Mutating a nanobody against a Chitinophaga peritrophin-A domain

The surface covered by this nanobody (VHH) lay in the C-terminal half of a chitin binding peritrophin-A domain-containing protein from Chitinophaga, where short strands and loops displayed aromatic, aliphatic and polar side chains. All structures and binding outcomes here were computed from models of the complex, and none was measured.

Target sequence: MKKQILKWSAMLMMTAALTTTFITPSTAYPVGSCYDPYGGKRNTLPDDTYCHVFYTCDDWYQPVMHECPWGLVFDMQLEVCNWPEFSQTWPWCW

Starting nanobody: QVQLVESGGGSVQAGGSLRLSCAASGQTSSIKLMGWFRQAPGKEREGVAALDTSKGNTYYADSVKGRFTVSLDNAKNTVYLQMNSLKPEDTALYYCAAIALDEDSDDPGAQKDYWGQGTQVTVSA

Predicted complex (target, then binder):
């Protein structure tokens, strides 16, 4: 089961099920911190939920969200968006 | 923006060799990945080989490993696909593709993919 399909399905079901009370959205969140423990700033962070989402770190060490072009996934090894068949990314992105 | 132009396609008998070229122009310093894809009539497009421009790592589909080699000439901004031991099942339209930073975007992390028009490879039995 692709993670993208699961996320869309969960979002739709959550909005339909919560007509009267509380909505629990599926949220993107960066993995790790923009602070390098050796005093630097990390270049990118991957997302903990979506394969096509990644973050760059601004001058204030805050993660800034980006989406890969449609059909591409974030490659954690190369730190760029890549074609899925050549990418080194989270195992569930396949 | 980036533009890609393939060349080197043609007809060859099984067991033969061809070398495809993909010349990149425009904002070529923004290119992070270059790759080769192919599509045979009635089939889905499939990845063949890719190369990252920073570390020079290469990647291949299982069906072409040991027969095809991707390489980059940085001075000419040209990626090559050397195809040896060609088989009839290698017959397809071959596309060059690139993934690059979108230099025209206000978003410093924005990326964009670019595709060539393709070059035909035909392998006869």
């Amino acid at each position: 089961m692709k993670k993208q399909i699961l996320k869309w399905s969960a979002m739709l079901m959550m909005t339909a099920a919560l007509t009267t009370t509380f909505i629990t959205p599926s949220t993107a969140y960066p993995v790790g911190s923009c602070y390098d423990p050796y005093g630097g700033k990390r270049n990118t962070l991957p997302d903990d939920t979506y394969c096509h989402v990644f973050y760059t770190c601004d001058d204030w060490y805050q993660p800034v969200m980006h989406e890969c072009p449609w059909g591409l996934v974030f490659d954690m090894q190369l730190e760029v968006c890549n074609w899925p068949e050549f990418s080194q990314t989270w195992p569930w992105c396949w | 923006q980036v533009q890609l132009v393939e060349s080197g396609g043609g007809s060859v008998q099984a067991g033969g060799s061809l070398r495809l070229s993909c010349a990149a122009s425009g904002q070529t310093s923004s290119i992070k990945l270059m790759g080769w894809f192919r599509q045979a009539p009635g089939k889905e497009r499939e990845g063949v080989a890719a190369l990252d421009t920073s570390k020079g790592n290469t990647y291949y589909a299982d069906s072409v490993k040991g027969r095809f080699t991707v390489s980059l000439d940085n001075a000419k901004n040209t990626v090559y696909l050397q195809m040896n031991s060609l088989k009839p099942e290698d017959t397809a339209l071959y596309y060059c593709a690139a993934i690059a930073l979108d230099e025209d975007s206000d978003d410093p992390g924005a990326q964009k993919d670019y595709w060539g028009q393709g070059t035909q490879v035909t392998v006869s039995a």

Numbering runs sequentially along each chain, without an antibody scheme. Each step mutated the best design so far, initially the starting nanobody. Mutated residues always belong to the binder.

Step 1 combined Asp52Ile in CDR2 with Ala110Ser in CDR3. Asp52 lay against target Leu78, while Ala110 had no lasting contact. The predicted effect on affinity was detrimental. Ile52 still met Leu78 and Ser110 stayed off the target, so the contacts left the loss unexplained.

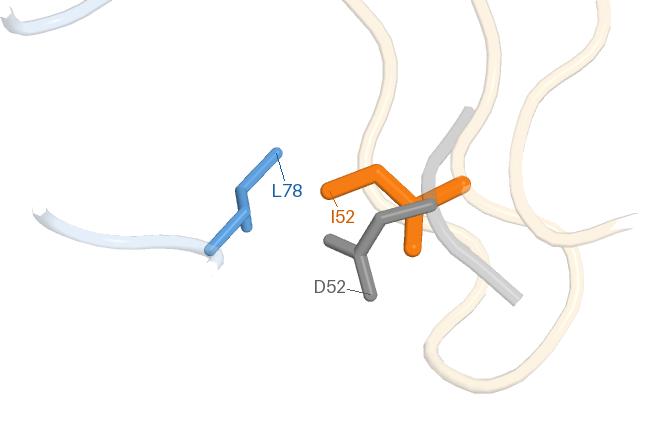
Asp52Ile beside target Leu78, with the old side chain gray, the new one orange and target residues blue. Only one of the repeated predictions is pictured each time, with dashes for its possible hydrogen bonds; the text goes by what most predictions agree on, which may be fewer bonds.

Step 2 paired Leu33Val in CDR1 with Asp107Asn in CDR3. Leu33 rested on target Val80, Asn82 and Trp83, and Asp107 hydrogen-bonded to target His66. The variant was predicted to underperform the best design so far. Asn107 kept that bond and the binder's Pro108 backbone added one to His66, but Val33 missed Val80, suggesting that valine was too short.

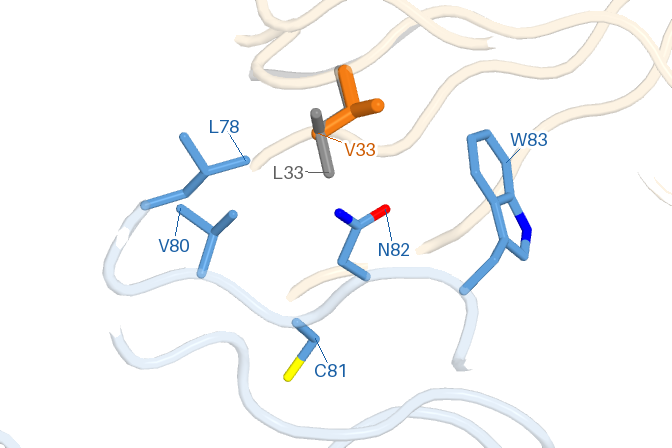
Leu33Val with target Leu78, Val80, Asn82 and Trp83.

Step 3 made Pro108Asp, Gln111Leu and Asp113Gln in CDR3. Pro108 had no stable contact, Gln111 touched target Pro69 and Cys81 and hydrogen-bonded to the Cys81 backbone, and Asp113 grazed target Pro69 and Leu72. Together they produced a predicted loss in binding. Asp108 brushed His66, and Gln113 met Leu72 and bonded to Trp83 and the Trp70 backbone. Leu111 added Val80 but could not hydrogen-bond to Cys81, a possible cost.

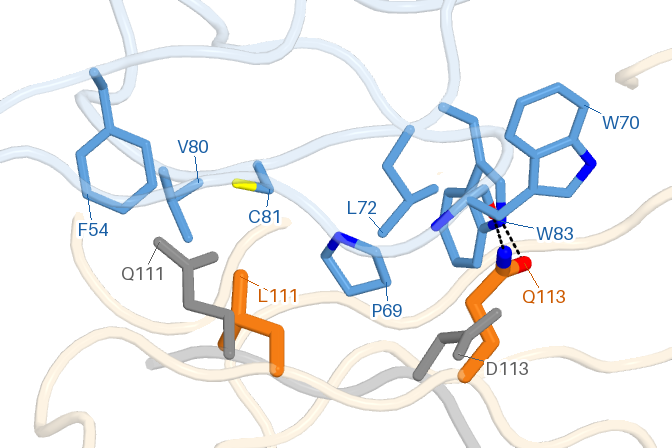
Gln111Leu and Asp113Gln among target Pro69, Trp70, Leu72, Cys81 and Trp83.

Step 4 introduced Lys32Arg in CDR1 and Asp52Ser and Tyr59Leu in CDR2, where the old residues touched target Val80, Leu78 and Phe86, respectively. The set lowered predicted affinity. Each replacement kept its partner. The binder's Lys55 gained Leu78 and a salt bridge to Glu79, and its Gly47 backbone bonded to Glu85, while its Ile99 lost Asn82. Leucine may have suited Phe86 less than an aromatic ring did.

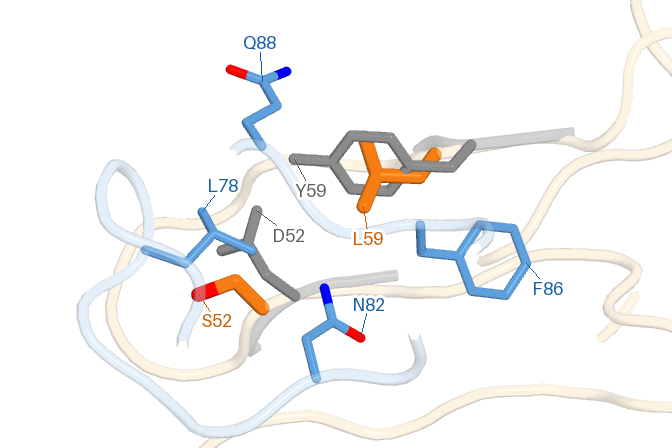
Tyr59Leu and Asp52Ser near target Leu78 and Phe86.

Step 5 tested Gly35Leu, Asp52Ile and Gln111Ile. Gly35 in CDR1 skimmed target Trp83, Asp52 met Leu78, and Gln111 held Pro69 and Cys81. The modelled hold on the target was far looser, and no reliable pose emerged. Leucine may have needed room beside Trp83 that glycine had left free.

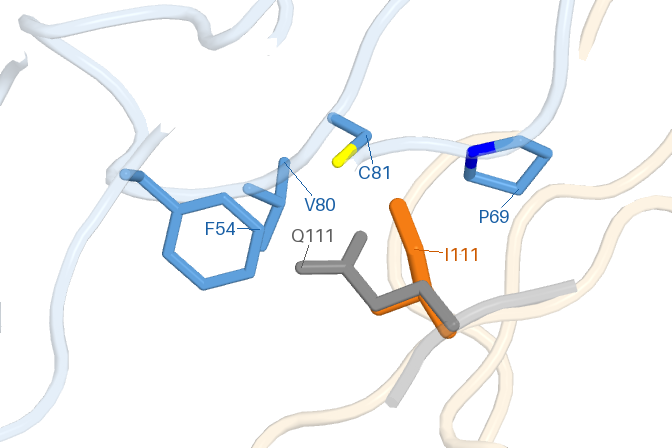
Gln111Ile near target Pro69 and Cys81, with the variant laid onto the earlier pose.

Step 6 joined Leu33Lys to Ile99Val. Leu33 and the CDR3 residue Ile99 shared target Asn82 and Trp83, with Ile99 also reaching Leu72 and Cys81. The pair gave much weaker predicted binding, with no dependable placement. Putting a charge on this largely nonpolar patch while shortening a second contact probably disrupted packing.

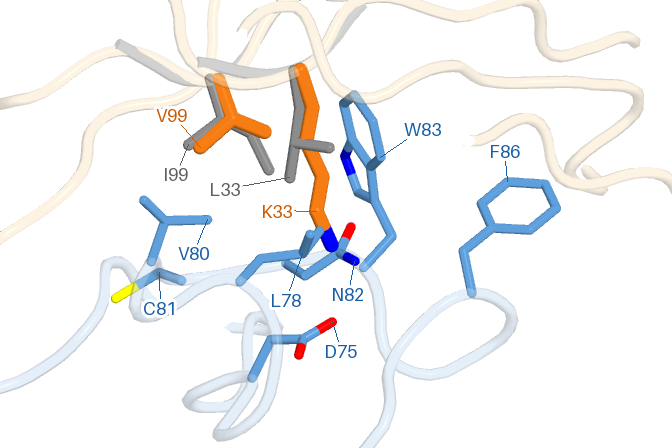
Leu33Lys and Ile99Val around target Val80, Asn82 and Trp83, with the variant laid onto the earlier pose.

Step 7 made Gly109Ala and Gln111Leu in CDR3. Gly109 lightly touched target Phe54 and His66, and Gln111 bonded to Cys81. The expected effect on affinity was unfavorable. The pose was too uncertain to show why, although the glutamine's hydrogen-bonding amide was again missing.

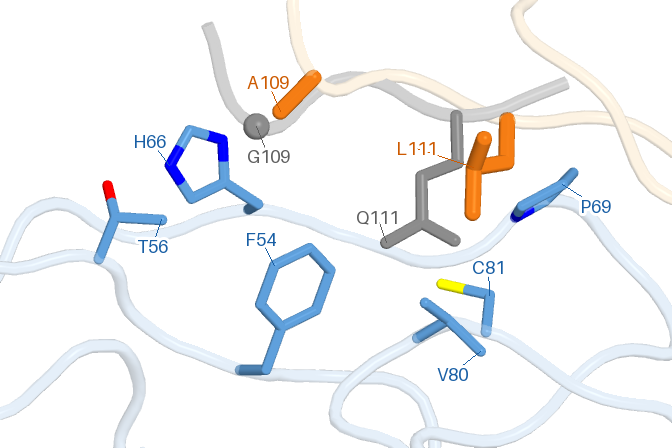
Gln111Leu and Gly109Ala near target Phe54, His66 and Cys81.

Step 8 combined Leu33Ala with Gln111Leu, replacing the contacts on target Val80, Asn82 and Trp83 and on Pro69 and Cys81. In the prediction this binder fell far below the best design so far and had no trustworthy pose. The drop exceeded those of the earlier Gln111Leu variants, hinting that position 33 needed its bulk.

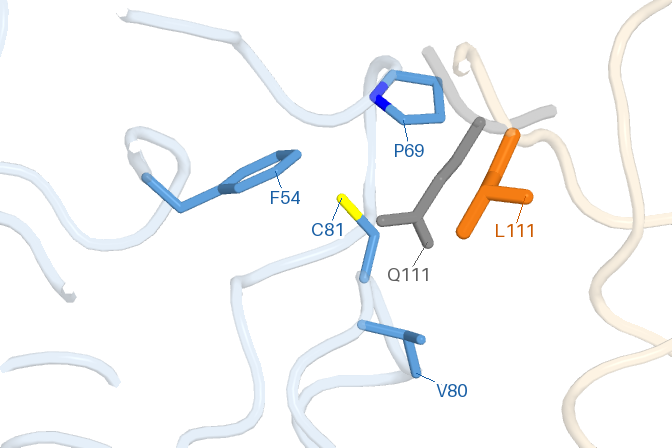
Gln111Leu near target Pro69, Val80 and Cys81.

Step 9 brought in Asp107Glu and Gly109Asp. Asp107 bonded to target His66, while Gly109 only brushed that residue and Phe54. The pair produced a predicted gain in binding and became the best design so far. Glu107 merely grazed His66, but Asp109 settled against Phe54 and His66. The binder's Pro108 also gained Phe54, its Leu33 gained Leu78, and its framework Phe37 gained Glu85. Fuller coverage of the target's strands was a plausible cause.

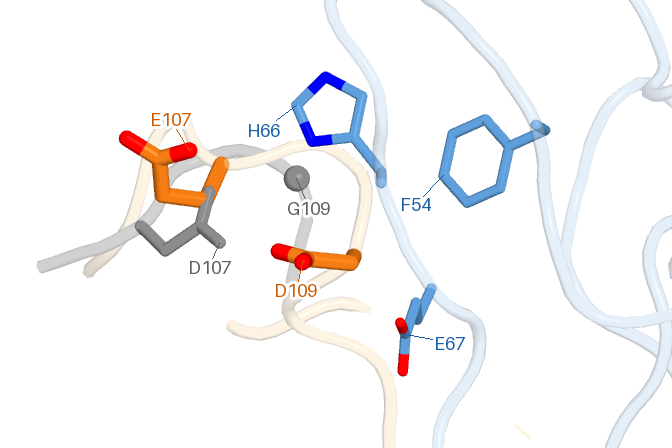
Gly109Asp and Asp107Glu near target Phe54 and His66, with the old binder laid onto the new pose.

Step 10 tried Pro108Ile and Gln111Val. Pro108 now lay on target Phe54, Thr56 and His66, and Gln111 still bonded to Cys81. Predicted affinity stayed about at baseline, and the mutations were not kept. Ile108 and Asp109 lost their contacts and Val111 touched Cys81 without a hydrogen bond, while Glu107 formed one with His66, perhaps compensating. The Gln111 bond thus appeared dispensable here.

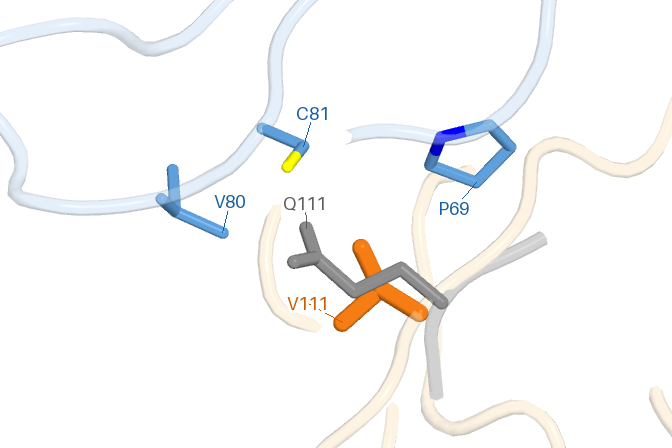
Gln111Val near target Pro69, Val80 and Cys81.

Step 11 paired Asp52Asn with Ala97His. Asp52 now only skimmed target Leu78, and Ala97 in CDR3 sat against Trp83. The predicted grip was much looser, with no credible pose. A histidine ring may not have fitted where a methyl group had met the tryptophan.

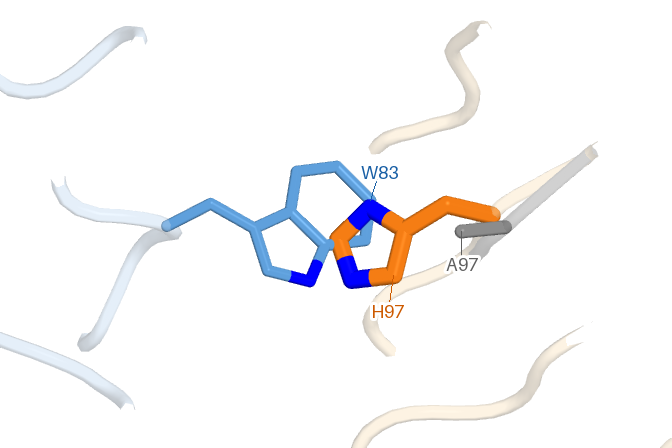
Ala97His beside target Trp83, with the variant laid onto the earlier pose.

Step 12 made Met34Leu, Asp52Glu and Asp109Tyr. Met34 in CDR1 grazed target Trp83, Asp52 grazed Leu78, and Asp109 lay on Phe54 and His66. The trio produced tighter predicted binding and was carried forward. Leu34 remained marginal, Glu52 rested on Leu78, and Tyr109 met Thr56. Binder Leu33 lost Leu78, and Pro108 lost Phe54 and Thr56. The longer reach of glutamate and tyrosine may have helped, though neither was tested alone.

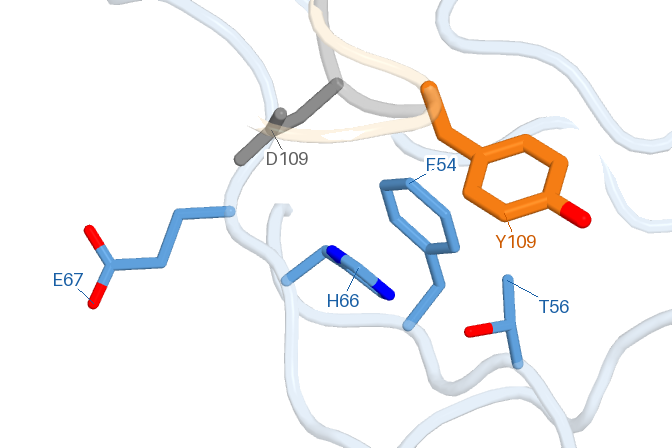
Asp109Tyr with target Phe54, Thr56 and His66.

Step 13 tested Leu34Tyr, Glu52Val and Tyr59Phe. Leu34 brushed target Trp83, Glu52 met Leu78, and Tyr59 lay on Phe86. The computed effect on affinity was strongly detrimental. Tyr34 and Val52 kept those partners, but Phe59 shifted to Leu78. Binder Leu33 traded Asn82 for Val80, and framework Arg45 lost a salt bridge to target Glu85. These changes suggested a less favorable seating of the binder.

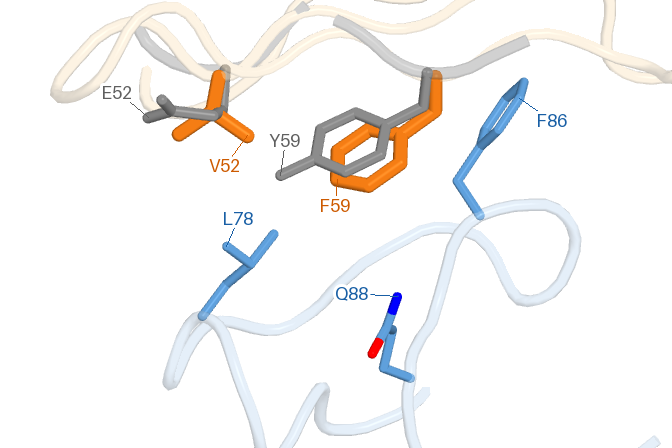
Tyr59Phe and Glu52Val near target Leu78 and Phe86.

Step 14 combined Ala50Val in CDR2 with Ala97Phe. The alanines touched target Phe86 and Trp83, respectively. The variant was predicted to do far worse than the best design so far and could not be placed reliably. Larger side chains probably crowded the target's rings.

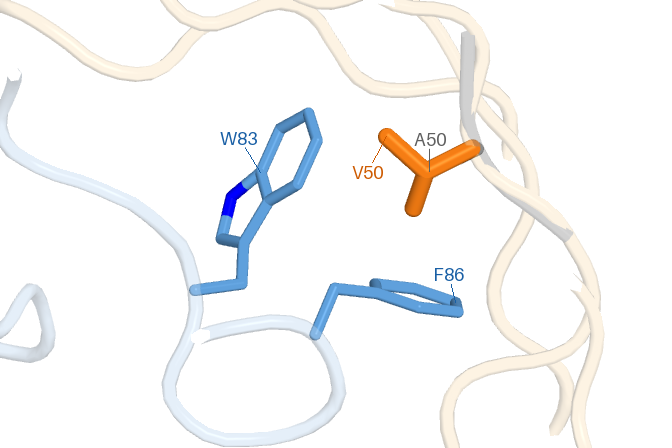
Ala50Val near target Trp83 and Phe86, with the variant laid onto the earlier pose.

Step 15 introduced Ala50Lys, Ile99Glu and Tyr109Val. Ala50 met target Phe86, Ile99 covered Leu72, Asn82 and Trp83, and Tyr109 touched Thr56. The result was a large predicted loss in binding, without a settled pose. Burying charges against nonpolar residues would likely have been costly.

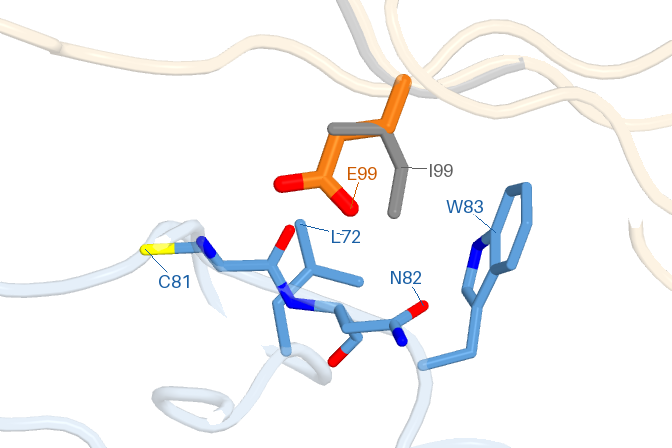
Ile99Glu near target Leu72, Asn82 and Trp83, with the variant laid onto the earlier pose.

Step 16 made Leu33Ile, Gly35Ser and Tyr109Val. Leu33 lay on target Asn82 and Trp83, Gly35 skimmed Trp83, and Tyr109 met Thr56. Predicted affinity fell sharply. Ile33 kept only Asn82, Ser35 pressed on Trp83, and Val109 touched Phe54. Binder Phe37 and Arg45 both lost Glu85. Altered shapes around Trp83 may have displaced the binder.

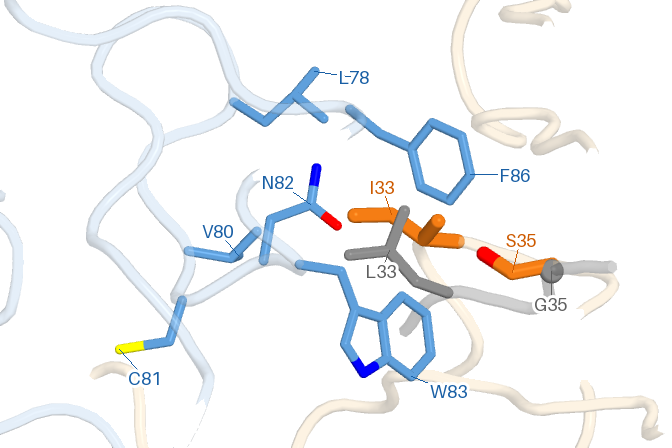
Leu33Ile and Gly35Ser around target Asn82 and Trp83.

Step 17 paired Lys32Leu with Asp113Leu. Lys32 by now had no persistent contact, and Asp113 grazed target Leu72 and Trp83. The modelled hold was firmer, and both mutations were kept. Leu32 lay on Val80 and Leu113 on Trp83, although binder Phe37 lost Glu85 and Phe86 and the Arg45 salt bridge disappeared. Exchanging charges for leucines probably suited these nonpolar partners.

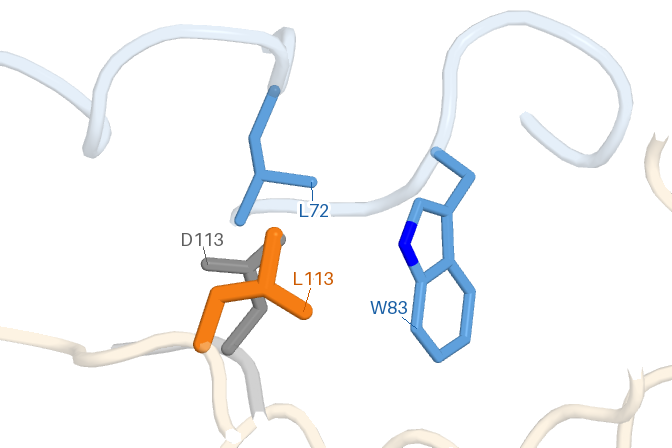
Asp113Leu beside target Leu72 and Trp83.

The best design overall carried Lys32Leu, Met34Leu, Asp52Glu, Asp107Glu, Gly109Tyr and Asp113Leu. It was predicted to bind far better than the starting nanobody, with moderate confidence in its modelled interface.

Final nanobody: QVQLVESGGGSVQAGGSLRLSCAASGQTSSILLLGWFRQAPGKEREGVAALETSKGNTYYADSVKGRFTVSLDNAKNTVYLQMNSLKPEDTALYYCAAIALDEDSDEPYAQKLYWGQGTQVTVSA

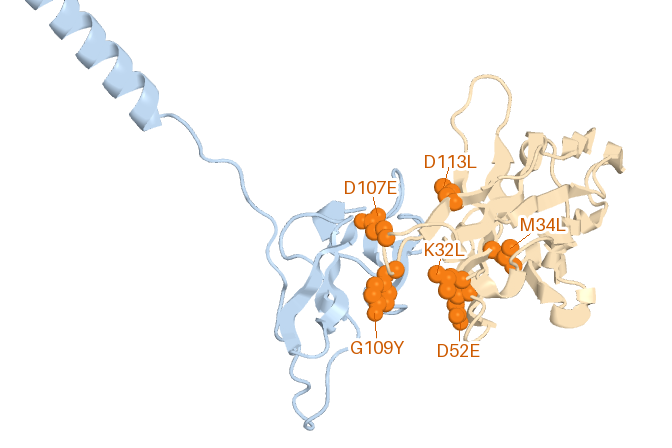
The final complex, with the target pale blue, the binder pale orange and side chains that differ from the start as orange spheres.

Because mutations always came in groups, individual preferences remained inferences. The predictions favored a nonpolar cradle for target Trp83, built from binder Leu33, Phe37, Ala97, Ile99 and Leu113, with Leu32 on target Val80. They favored small residues at binder positions 35, 50 and 97, and Tyr59 against target Phe86. Near target Leu78, they favored an acid at binder position 52, where every neutral replacement came in a variant predicted to bind worse. Toward the target's Thr56 and His66, they favored tyrosine at binder position 109. Binder Gln111 supplied a hydrogen bond to the target's Cys81 backbone, though one valine variant did about as well without it. The predictions argued against replacing Leu33 or Ile99, especially with charged residues, and against adding bulk at the small positions facing Trp83 and Phe86.